# An antibody Fv against a SnoaL-like protein

The starting design is an antibody Fv that sits across strands, loops and a helix of its target, a SnoaL-like domain-containing protein. All structures and binding outcomes here are computed, and none has been measured.

Target sequence: MTVTTTAAEVEFGLLYAEVQQFYSRQMQLFDSFEAEPWAQTFTEDAVFDVPTLPAPVVGRAALASNVRRNAEVHAGSGELLRHWLGMLDARQQSDGTVHTRSYALVYLTPRGGEPRVHRVCVMEDVLVPAPGGWQVAHRLVTRDDLP

Starting design: VH: QVQLQQSDAELVKPGASVKISCKASGYTFAVSTMHWAKQKPEQGLEWIGYIFPYNGDSKYNEKFKGKATLTADKSSSTAYMQLNSLTSEDSAVYFCKRFNTAHWGQGTTLTVSS VL: DIQMTQSPASLSVSVGETVTITCRASENIYDNLAWYQQKQGKSPQLLVYAADKLADGVPSRFSGSGSGTQYSLKINSLQSEDFGSYYCQHYFYAPFTFGGGTRLEIK

Structure prediction before any mutation:
């Protein structure tokens, strides 16, 4: 049995794979506290609106600073965090941007202990094309445990 | 070259509204935040808020909630600030600026006078 | 909200003197601080970003320093064109507040 795939379906499949690879790399940078490489996955003026911060962050400098602050807070704890991104819905726009909606599961593993789900989040991004792939121009995260 | 061109000075009566514009060029307007600041004569700068033009997401300094409304028109690369229920306390120069860059608009003087 | 406390509010000095202006943030802003100069009737001009990096075209007599919650702008060998107002601004998370300003007058 042969499945015939159109050029449009191949283009979407390649786009989806590129976006998945982008997020996989981005989450691993975040989990390893690689502040500057992680900030480079955002546009220079990106908006970052997450519930763990008192208010939105704008721009790469403050984004990198927030990763460095997270590293300081977690220094010596022995706890591991893993951001597991899934259920990706990617919708390409006529202007070349991609709107994404995904679920982020944050696993926490205490030193010598059992892993557990720490947070369940919905992540909504605007991705723009950039040399070498994609960058986040706008990120909104909501947490299931908050009102 | 990045340029921010603001609308002309306004003279208005108390209780009115005004809409100040900031036309941008030389960068990708839609995906860069536009910020606004207030400066009363011989006084300091106050941050009003920003807008992300792509989707209209905006954040305000609490002091300006209800006073200022930020909008943007992606097709004309123009940001707008509307100020409502004007009083003499709103008389100031208002600046637009791109986030944390050297690029400021030239300022728009608003005079609220009876 | 992050509060910015700038001092002094005004300063009268002679050409050739060295001045220091300070800003204190109410919490760590991780070097996300800019300094602006504003001359009478003009828009603010960026002098320093990232606490200690000079903007393009700014004379080397200007320098920024500090970390955490304490930041400074220093002007060595003040020139007559340096009079005006100076402001700090943090850009860590919103609201992106300014310091109260420093009016620098030439004696």
């Amino acid at each position: 049995m042969t499945v015939t795939t159109t050029a449009a379906e191949v283009e979407f499949g390649l786009l989806y794979a590129e976006v998945q690879q982008f997020y996989s790399r981005q989450m691993q940078l975040f989990d390893s506290f690689e502040a500057e490489p992680w900030a480079q996955t955002f546009t220079e003026d990106a908006v970052f609106d997450v519930p763990t911060l008192p208010a939105p962050v704008v721009g790469r400098a403050a984004l990198a600073s927030n990763v460095r602050r997270n590293a300081e807070v977690h220094a010596g704890s022995g706890e591991l965090l893993r951001h597991w991104l899934g259920m990706l819905d990617a919708r390409q726009q006529s202007d070349g941007t991609v709107h994404t909606r995904s679920y982020a599961l944050v696993y926490l593993t205490p030193r010598g202990g059992e892993p557990r789900v720490h947070r369940v989040c919905v992540m909504e991004d605007v991705l723009v094309p950039a040399p070498g792939g994609w960058q986040v121009a706008h990120r909104l995260v909501t947490r299931d445990d908050l009102p | 070259q990045v340029q921010l061109q603001q609308s002309d000075a306004e003279l208005v009566k108390p209780g009115a509204s005004v809409k100040i514009s900031c036309k941008a060029s030389g960068y990708t307007f839609a995906v860069s935040t536009m910020h606004w600041a207030k400066q009363k004569p011989e006084q300091g700068l106050e941050w009003i808020g920003y807008i992300f033009p792509y989707n209209g997401d905006s954040k305000y300094n609490e002091k300006f909630k209800g006073k200022a409304t930020l909008t943007a028109d992606k097709s004309s690369s123009t940001a707008y600030m509307q100020l409502n229920s004007l009083t003499s306390e709103d008389s100031a120069v208002y600046f637009c600026k791109r986030f944390n860059t050297a690029h400021w608009g030239q300022g728009t003087t608003l005079t609220v006078s009876s | 909200d992050i509060q910015m406390t700038q001092s002094p509010a005004s300063l009268s000095v002679s050409v050739g003197e060295t001045v220091t202006i300070t800003c204190r943030a109410s919490e760590n802003i991780y070097d996300n601080l800019a300094w602006y100069q504003q001359k009478q009737g003009k828009s603010p001009q960026l002098l320093v970003y990232a606490a200690d990096k000079l903007a393009d075209g700014v004379p080397s007599r200007f320098s920024g320093s500090g970390s955490g919650t304490q930041y400074s702008l220093k002007i060595n060998s003040l020139q007559s064109e340096d009079f005006g107002s100076y402001y700090c601004q943090h850009y860590f998370y919103a609201p992106f507040t300014f310091g109260g300003g420093t009016r620098l007058e030439i004696k």

Numbering is sequential along each chain. Binder residues are labelled VH or VL, and unlabelled residues belong to the target.

CDR-H2 lies over the strands bearing V47, H99, V126 and H138. VL meets the helix from A62 to R69 and the loop at P54 to P56, and both chains gather around V58. Each variant is made from the working design, the best so far.

## Around V58 and H138

VH T33W enlarges a CDR-H1 threonine that rests against V58. The variant comes out far behind in the prediction. It has no reliable pose, probably because the indole is too bulky for this space.

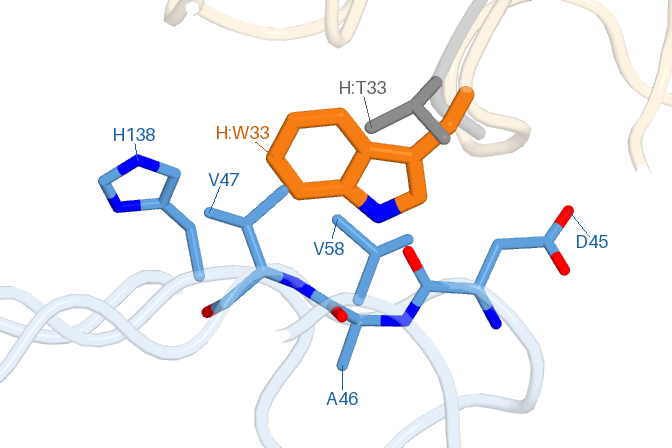
VH T33W, overlaid on the earlier design's pose near D45, V47, V58 and H138, with the old side chain gray, the new one orange and target residues blue. These views use one predicted model apiece and draw its polar contacts as dashes; the text follows the consensus of the predictions, so the two can differ.

VH F52Y and VL F96Y together add hydroxyls to two rings, the first touching V47, A137 and H138, the second V58. Predicted binding is much weaker. VH Y52 hydrogen-bonds to H138 but leaves A137, VL Y96 only grazes V58, and VH Y54 loses its hydrogen bonds to T97 and H99. Either hydroxyl could be disturbing the fit.

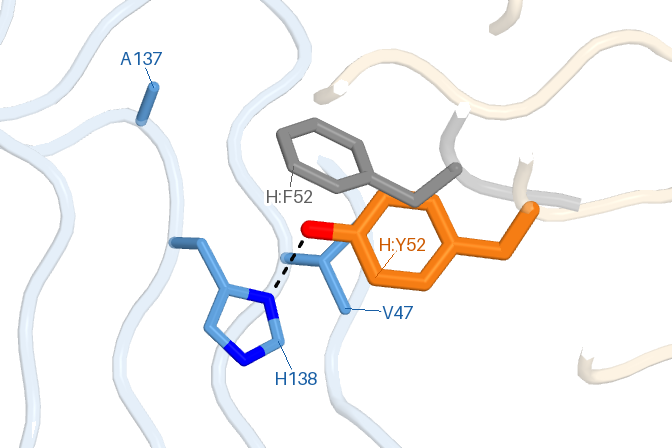
VH F52Y beside V47, A137 and H138.

VL F96R replaces the CDR-L3 ring on V58 with arginine. This variant falls far behind in the prediction. No dependable pose emerges, and a charge is probably a poor neighbor for the nonpolar valine.

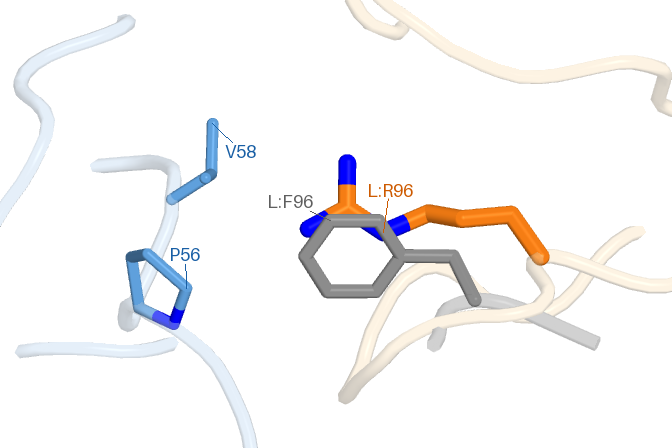
VL F96R beside P56 and V58.

VH N55S shortens a CDR-H2 asparagine that just brushes H138. It is predicted to bind much more weakly. Serine makes no lasting contact, though so small a loss hardly explains the result.

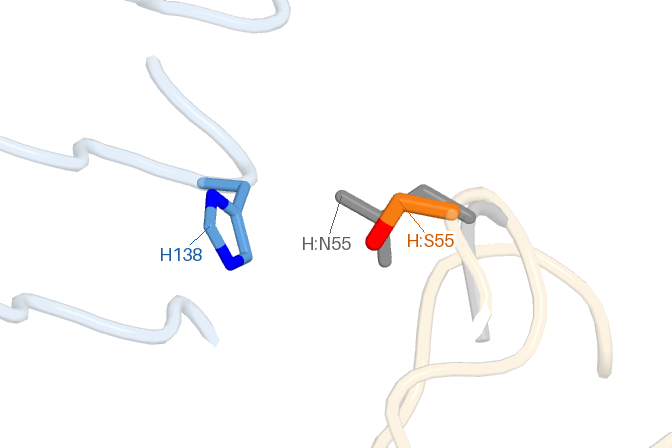
VH N55S beside H138.

## The helix and the strand face

VL Y30D puts an acid in place of the CDR-L1 tyrosine lying along S65 and R69. The prediction places it far behind. Aspartate hydrogen-bonds to S65 and forms a salt bridge with R68, but gives up R69. These polar links apparently cannot replace a broad ring against the helix.

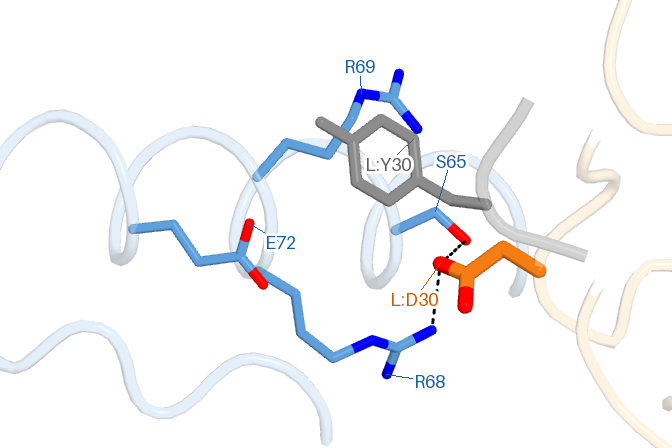
VL Y30D among S65, R68, R69 and E72.

VH Y54I replaces a tyrosine that hydrogen-bonds to T97 and H99 and also contacts V126. The variant is predicted to bind more weakly. Isoleucine keeps only V126, suggesting that this position needs a group able to reach the two polar partners.

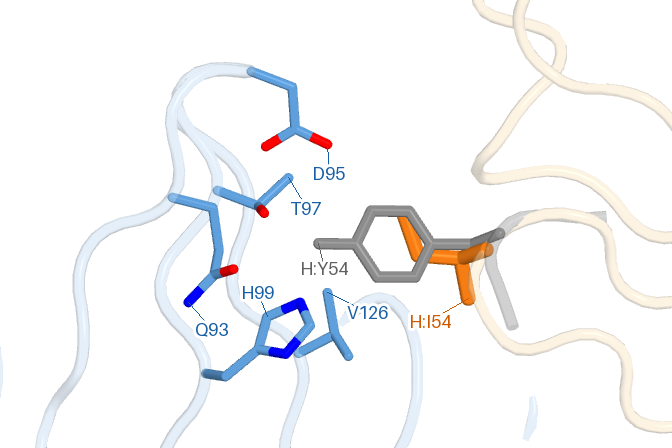
VH Y54I near T97, H99 and V126.

VH N55L and VH N100S change the asparagine skimming H138 and one in CDR-H3 that has no stable contact. The pair comes out ahead in the prediction and becomes the working design. VH L55 settles against V126 and H138, while VH S100 touches E44 and hydrogen-bonds to D45. Either change could be responsible.

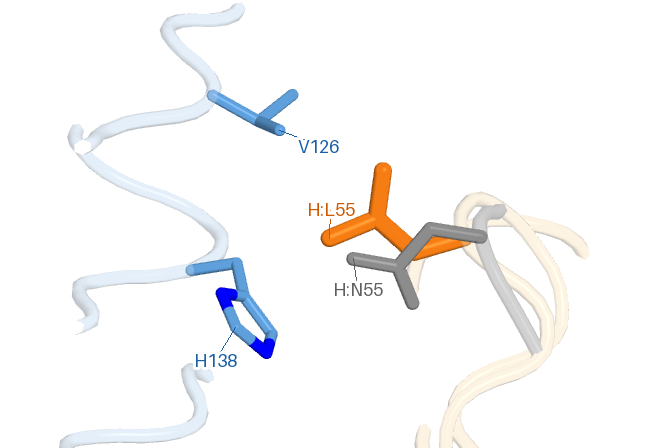
VH N55L beside V126 and H138.

## CDR-H3 and the aromatic contacts

VH A102P alters a CDR-H3 alanine that makes no sustained contact with the target. It is predicted to bind more tightly and is carried forward. Proline makes none either, so contacts do not explain the gain. Its ring may steady the loop's backbone.

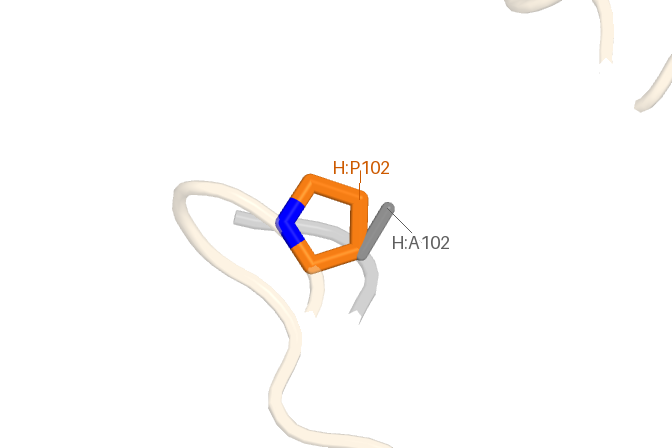
VH A102P, with no target residue close enough to draw.

VH F52M exchanges the ring against V47, A137 and H138 for a flexible chain. Predicted binding drops sharply. Methionine holds only V47, and the contacts of CDR-H1 rearrange. A flat ring probably spans this patch better.

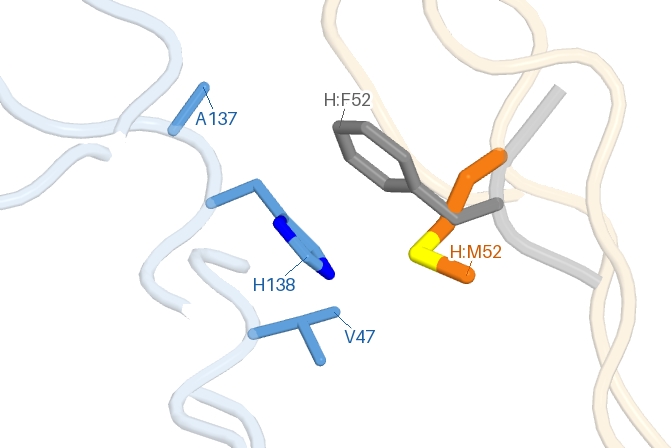
VH F52M beside V47, A137 and H138.

VL F92Q replaces a CDR-L3 phenylalanine that covers A62, S65 and N66. This variant comes out behind in the prediction. Glutamine hydrogen-bonds to S65, but the packing is gone, as is the bond from VL N32 to the A62 backbone. Here too, the helix seems to prefer a ring.

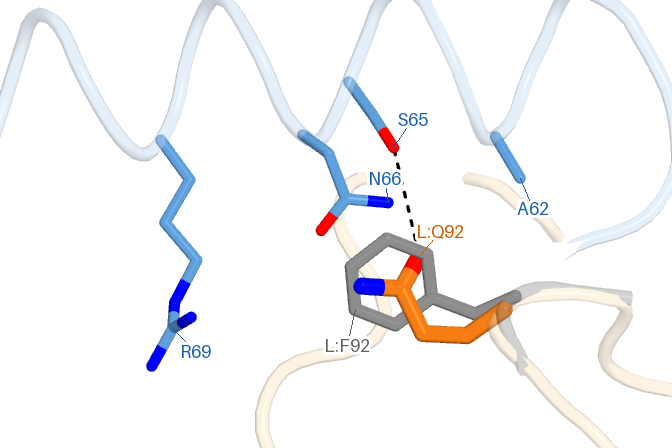
VL F92Q along A62, S65, N66 and R69.

VH Y54E puts glutamate in place of the tyrosine that reaches T97, H99 and V126. It is predicted to bind more tightly and joins the working design. Glutamate keeps both hydrogen bonds and lies against H99 and V126, despite the nearby negative charge of D95. Set beside the isoleucine result, this suggests that hydrogen bonding matters more here than aromaticity.

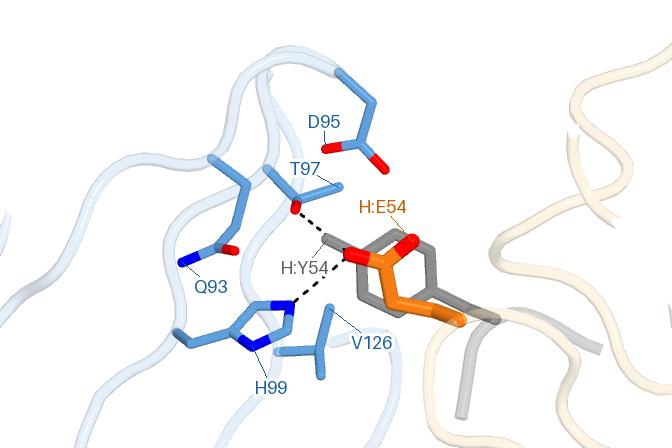
VH Y54E near D95, T97, H99 and V126.

## The edges of the interface

VL Y30F removes the hydroxyl from the ring on S65 and R69. The prediction is essentially unchanged, and the working design keeps tyrosine. Phenylalanine makes the same contacts, so the ring appears to be what counts.

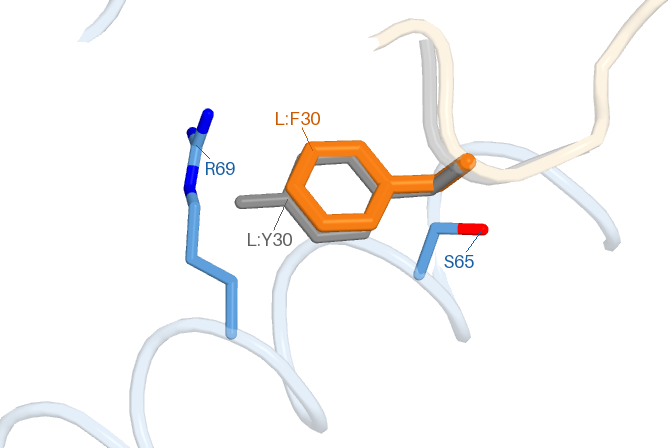
VL Y30F beside S65 and R69.

VH S100N restores asparagine where serine now touches E44. The variant comes out level in the prediction, and serine stays. Asparagine has no persistent contact, so touching E44 seems dispensable. This hints that VH N55L supplied the earlier paired gain, although the design has changed since then.

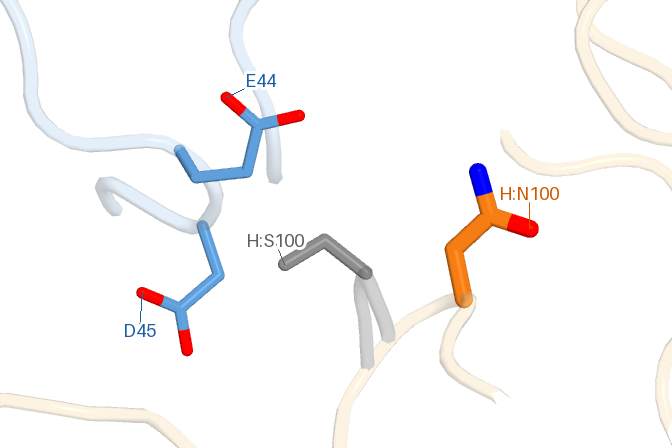
VH S100N near E44 and D45.

VH L55T shortens the leucine against V126 and H138. Predicted binding is about the same, and leucine is retained. Threonine only grazes those residues, while VH D57 gains packing against H138 and may compensate. Leucine's close fit is apparently not essential in this design.

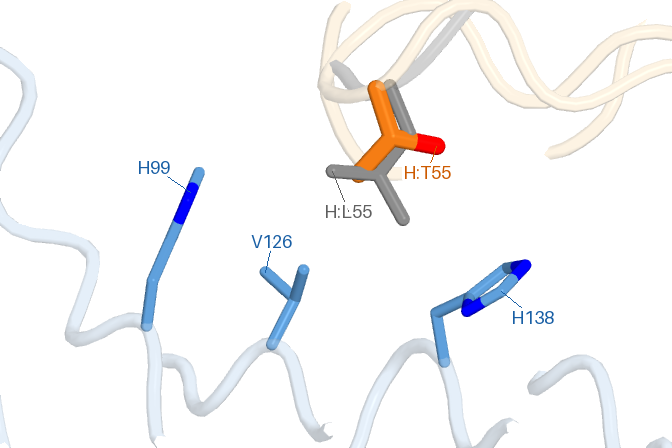
VH L55T near H99, V126 and H138.

VH S100T adds a methyl group to the serine beside E44. The prediction shows no clear difference, so the working design stands. Threonine keeps the contact, consistent with a position that accepts various neutral polar side chains.

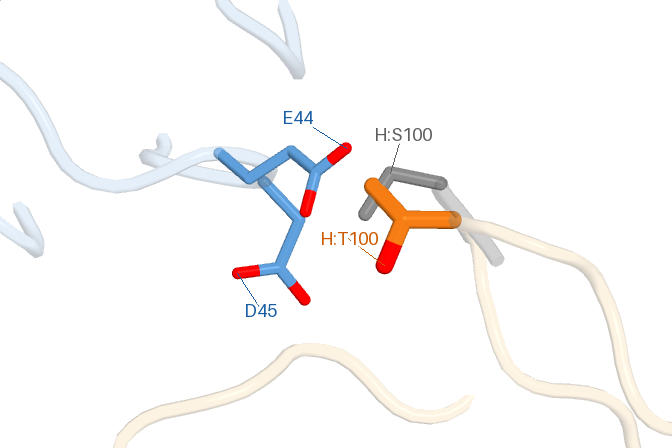
VH S100T near E44 and D45.

## The strands and the acidic loop

VH F52Y and VH S100D alter the ring now against V126, A137 and H138, and the serine at E44. Together they come out far behind in the prediction. Tyrosine contacts V47 and H138 but loses V126 and A137, while aspartate brings its negative charge close to E44. Poorer packing and repulsion are both plausible causes. Both variants carrying VH F52Y fare badly, but neither isolates it.

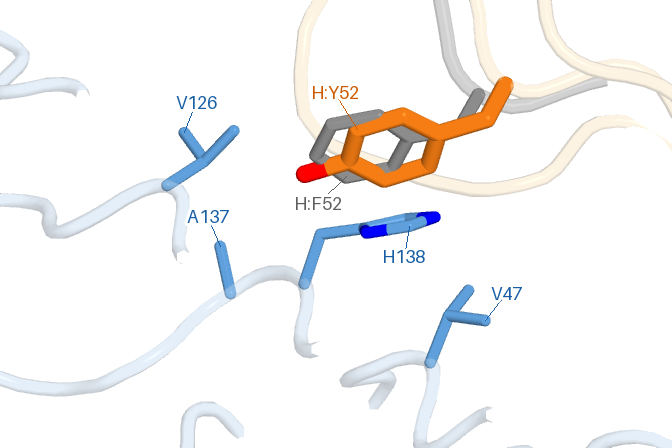
VH F52Y among V47, V126, A137 and H138.

VH V31Y and VH F99M replace a valine touching V128 and a phenylalanine lying over D45, V58 and G59. The pair is predicted to bind more weakly and is set aside. VH Y31 reaches T97, V128 and P129 and hydrogen-bonds to the D95 backbone, whereas VH M99 has no lasting contact. Losing the central ring may outweigh the additions, though the two effects cannot be separated.

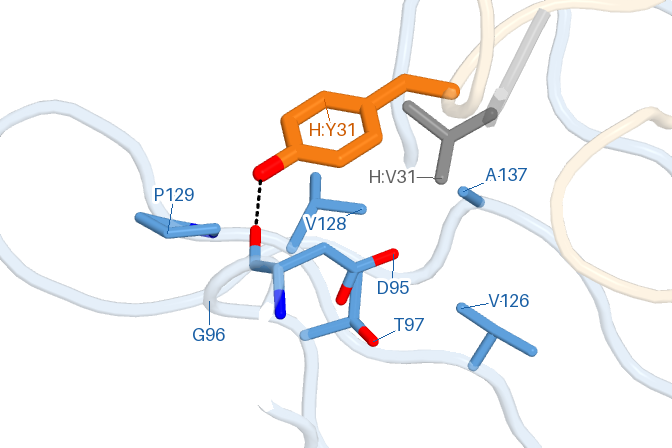
VH V31Y near D95, T97, V128 and P129.

## What the target asks of a binder

The best design carries VH Y54E, N55L, N100S and A102P, with VL unchanged. It comes out far ahead of the start in the prediction, and its interface is modelled with confidence.

Final design: VH: QVQLQQSDAELVKPGASVKISCKASGYTFAVSTMHWAKQKPEQGLEWIGYIFPELGDSKYNEKFKGKATLTADKSSSTAYMQLNSLTSEDSAVYFCKRFSTPHWGQGTTLTVSS VL: DIQMTQSPASLSVSVGETVTITCRASENIYDNLAWYQQKQGKSPQLLVYAADKLADGVPSRFSGSGSGTQYSLKINSLQSEDFGSYYCQHYFYAPFTFGGGTRLEIK

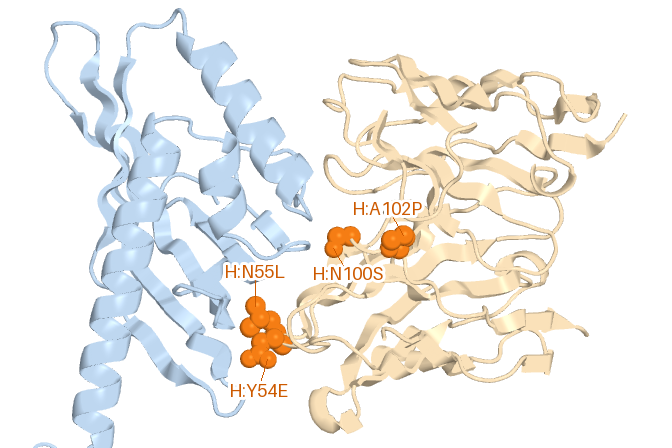
The whole final complex, with the target pale blue, the binder pale orange and side chains that differ from the start as orange spheres.

The predictions favor aromatic rings over much of this surface. VH F52 covers V126, A137 and H138, while VL F96, VH Y50 and VH F99 surround V58. On the helix, they favor phenylalanine at VL 92 and either tyrosine or phenylalanine at VL 30.

At VH 54 they favor a side chain that hydrogen-bonds to both T97 and H99, with glutamate ahead of tyrosine. VH 55 accepts leucine or threonine, VH 100 accepts serine, threonine or asparagine, and VH 102 does better with proline than alanine.

They disfavor a bulky residue at VH 33, a positive charge at VL 96, serine at VH 55 and methionine at VH 52. Hydroxyls on the rings at VH 52 and VL 96, and an acid beside E44, are suspect but appear only in paired replacements. Along the helix, trading a ring for a new hydrogen bond or salt bridge is predicted to weaken binding.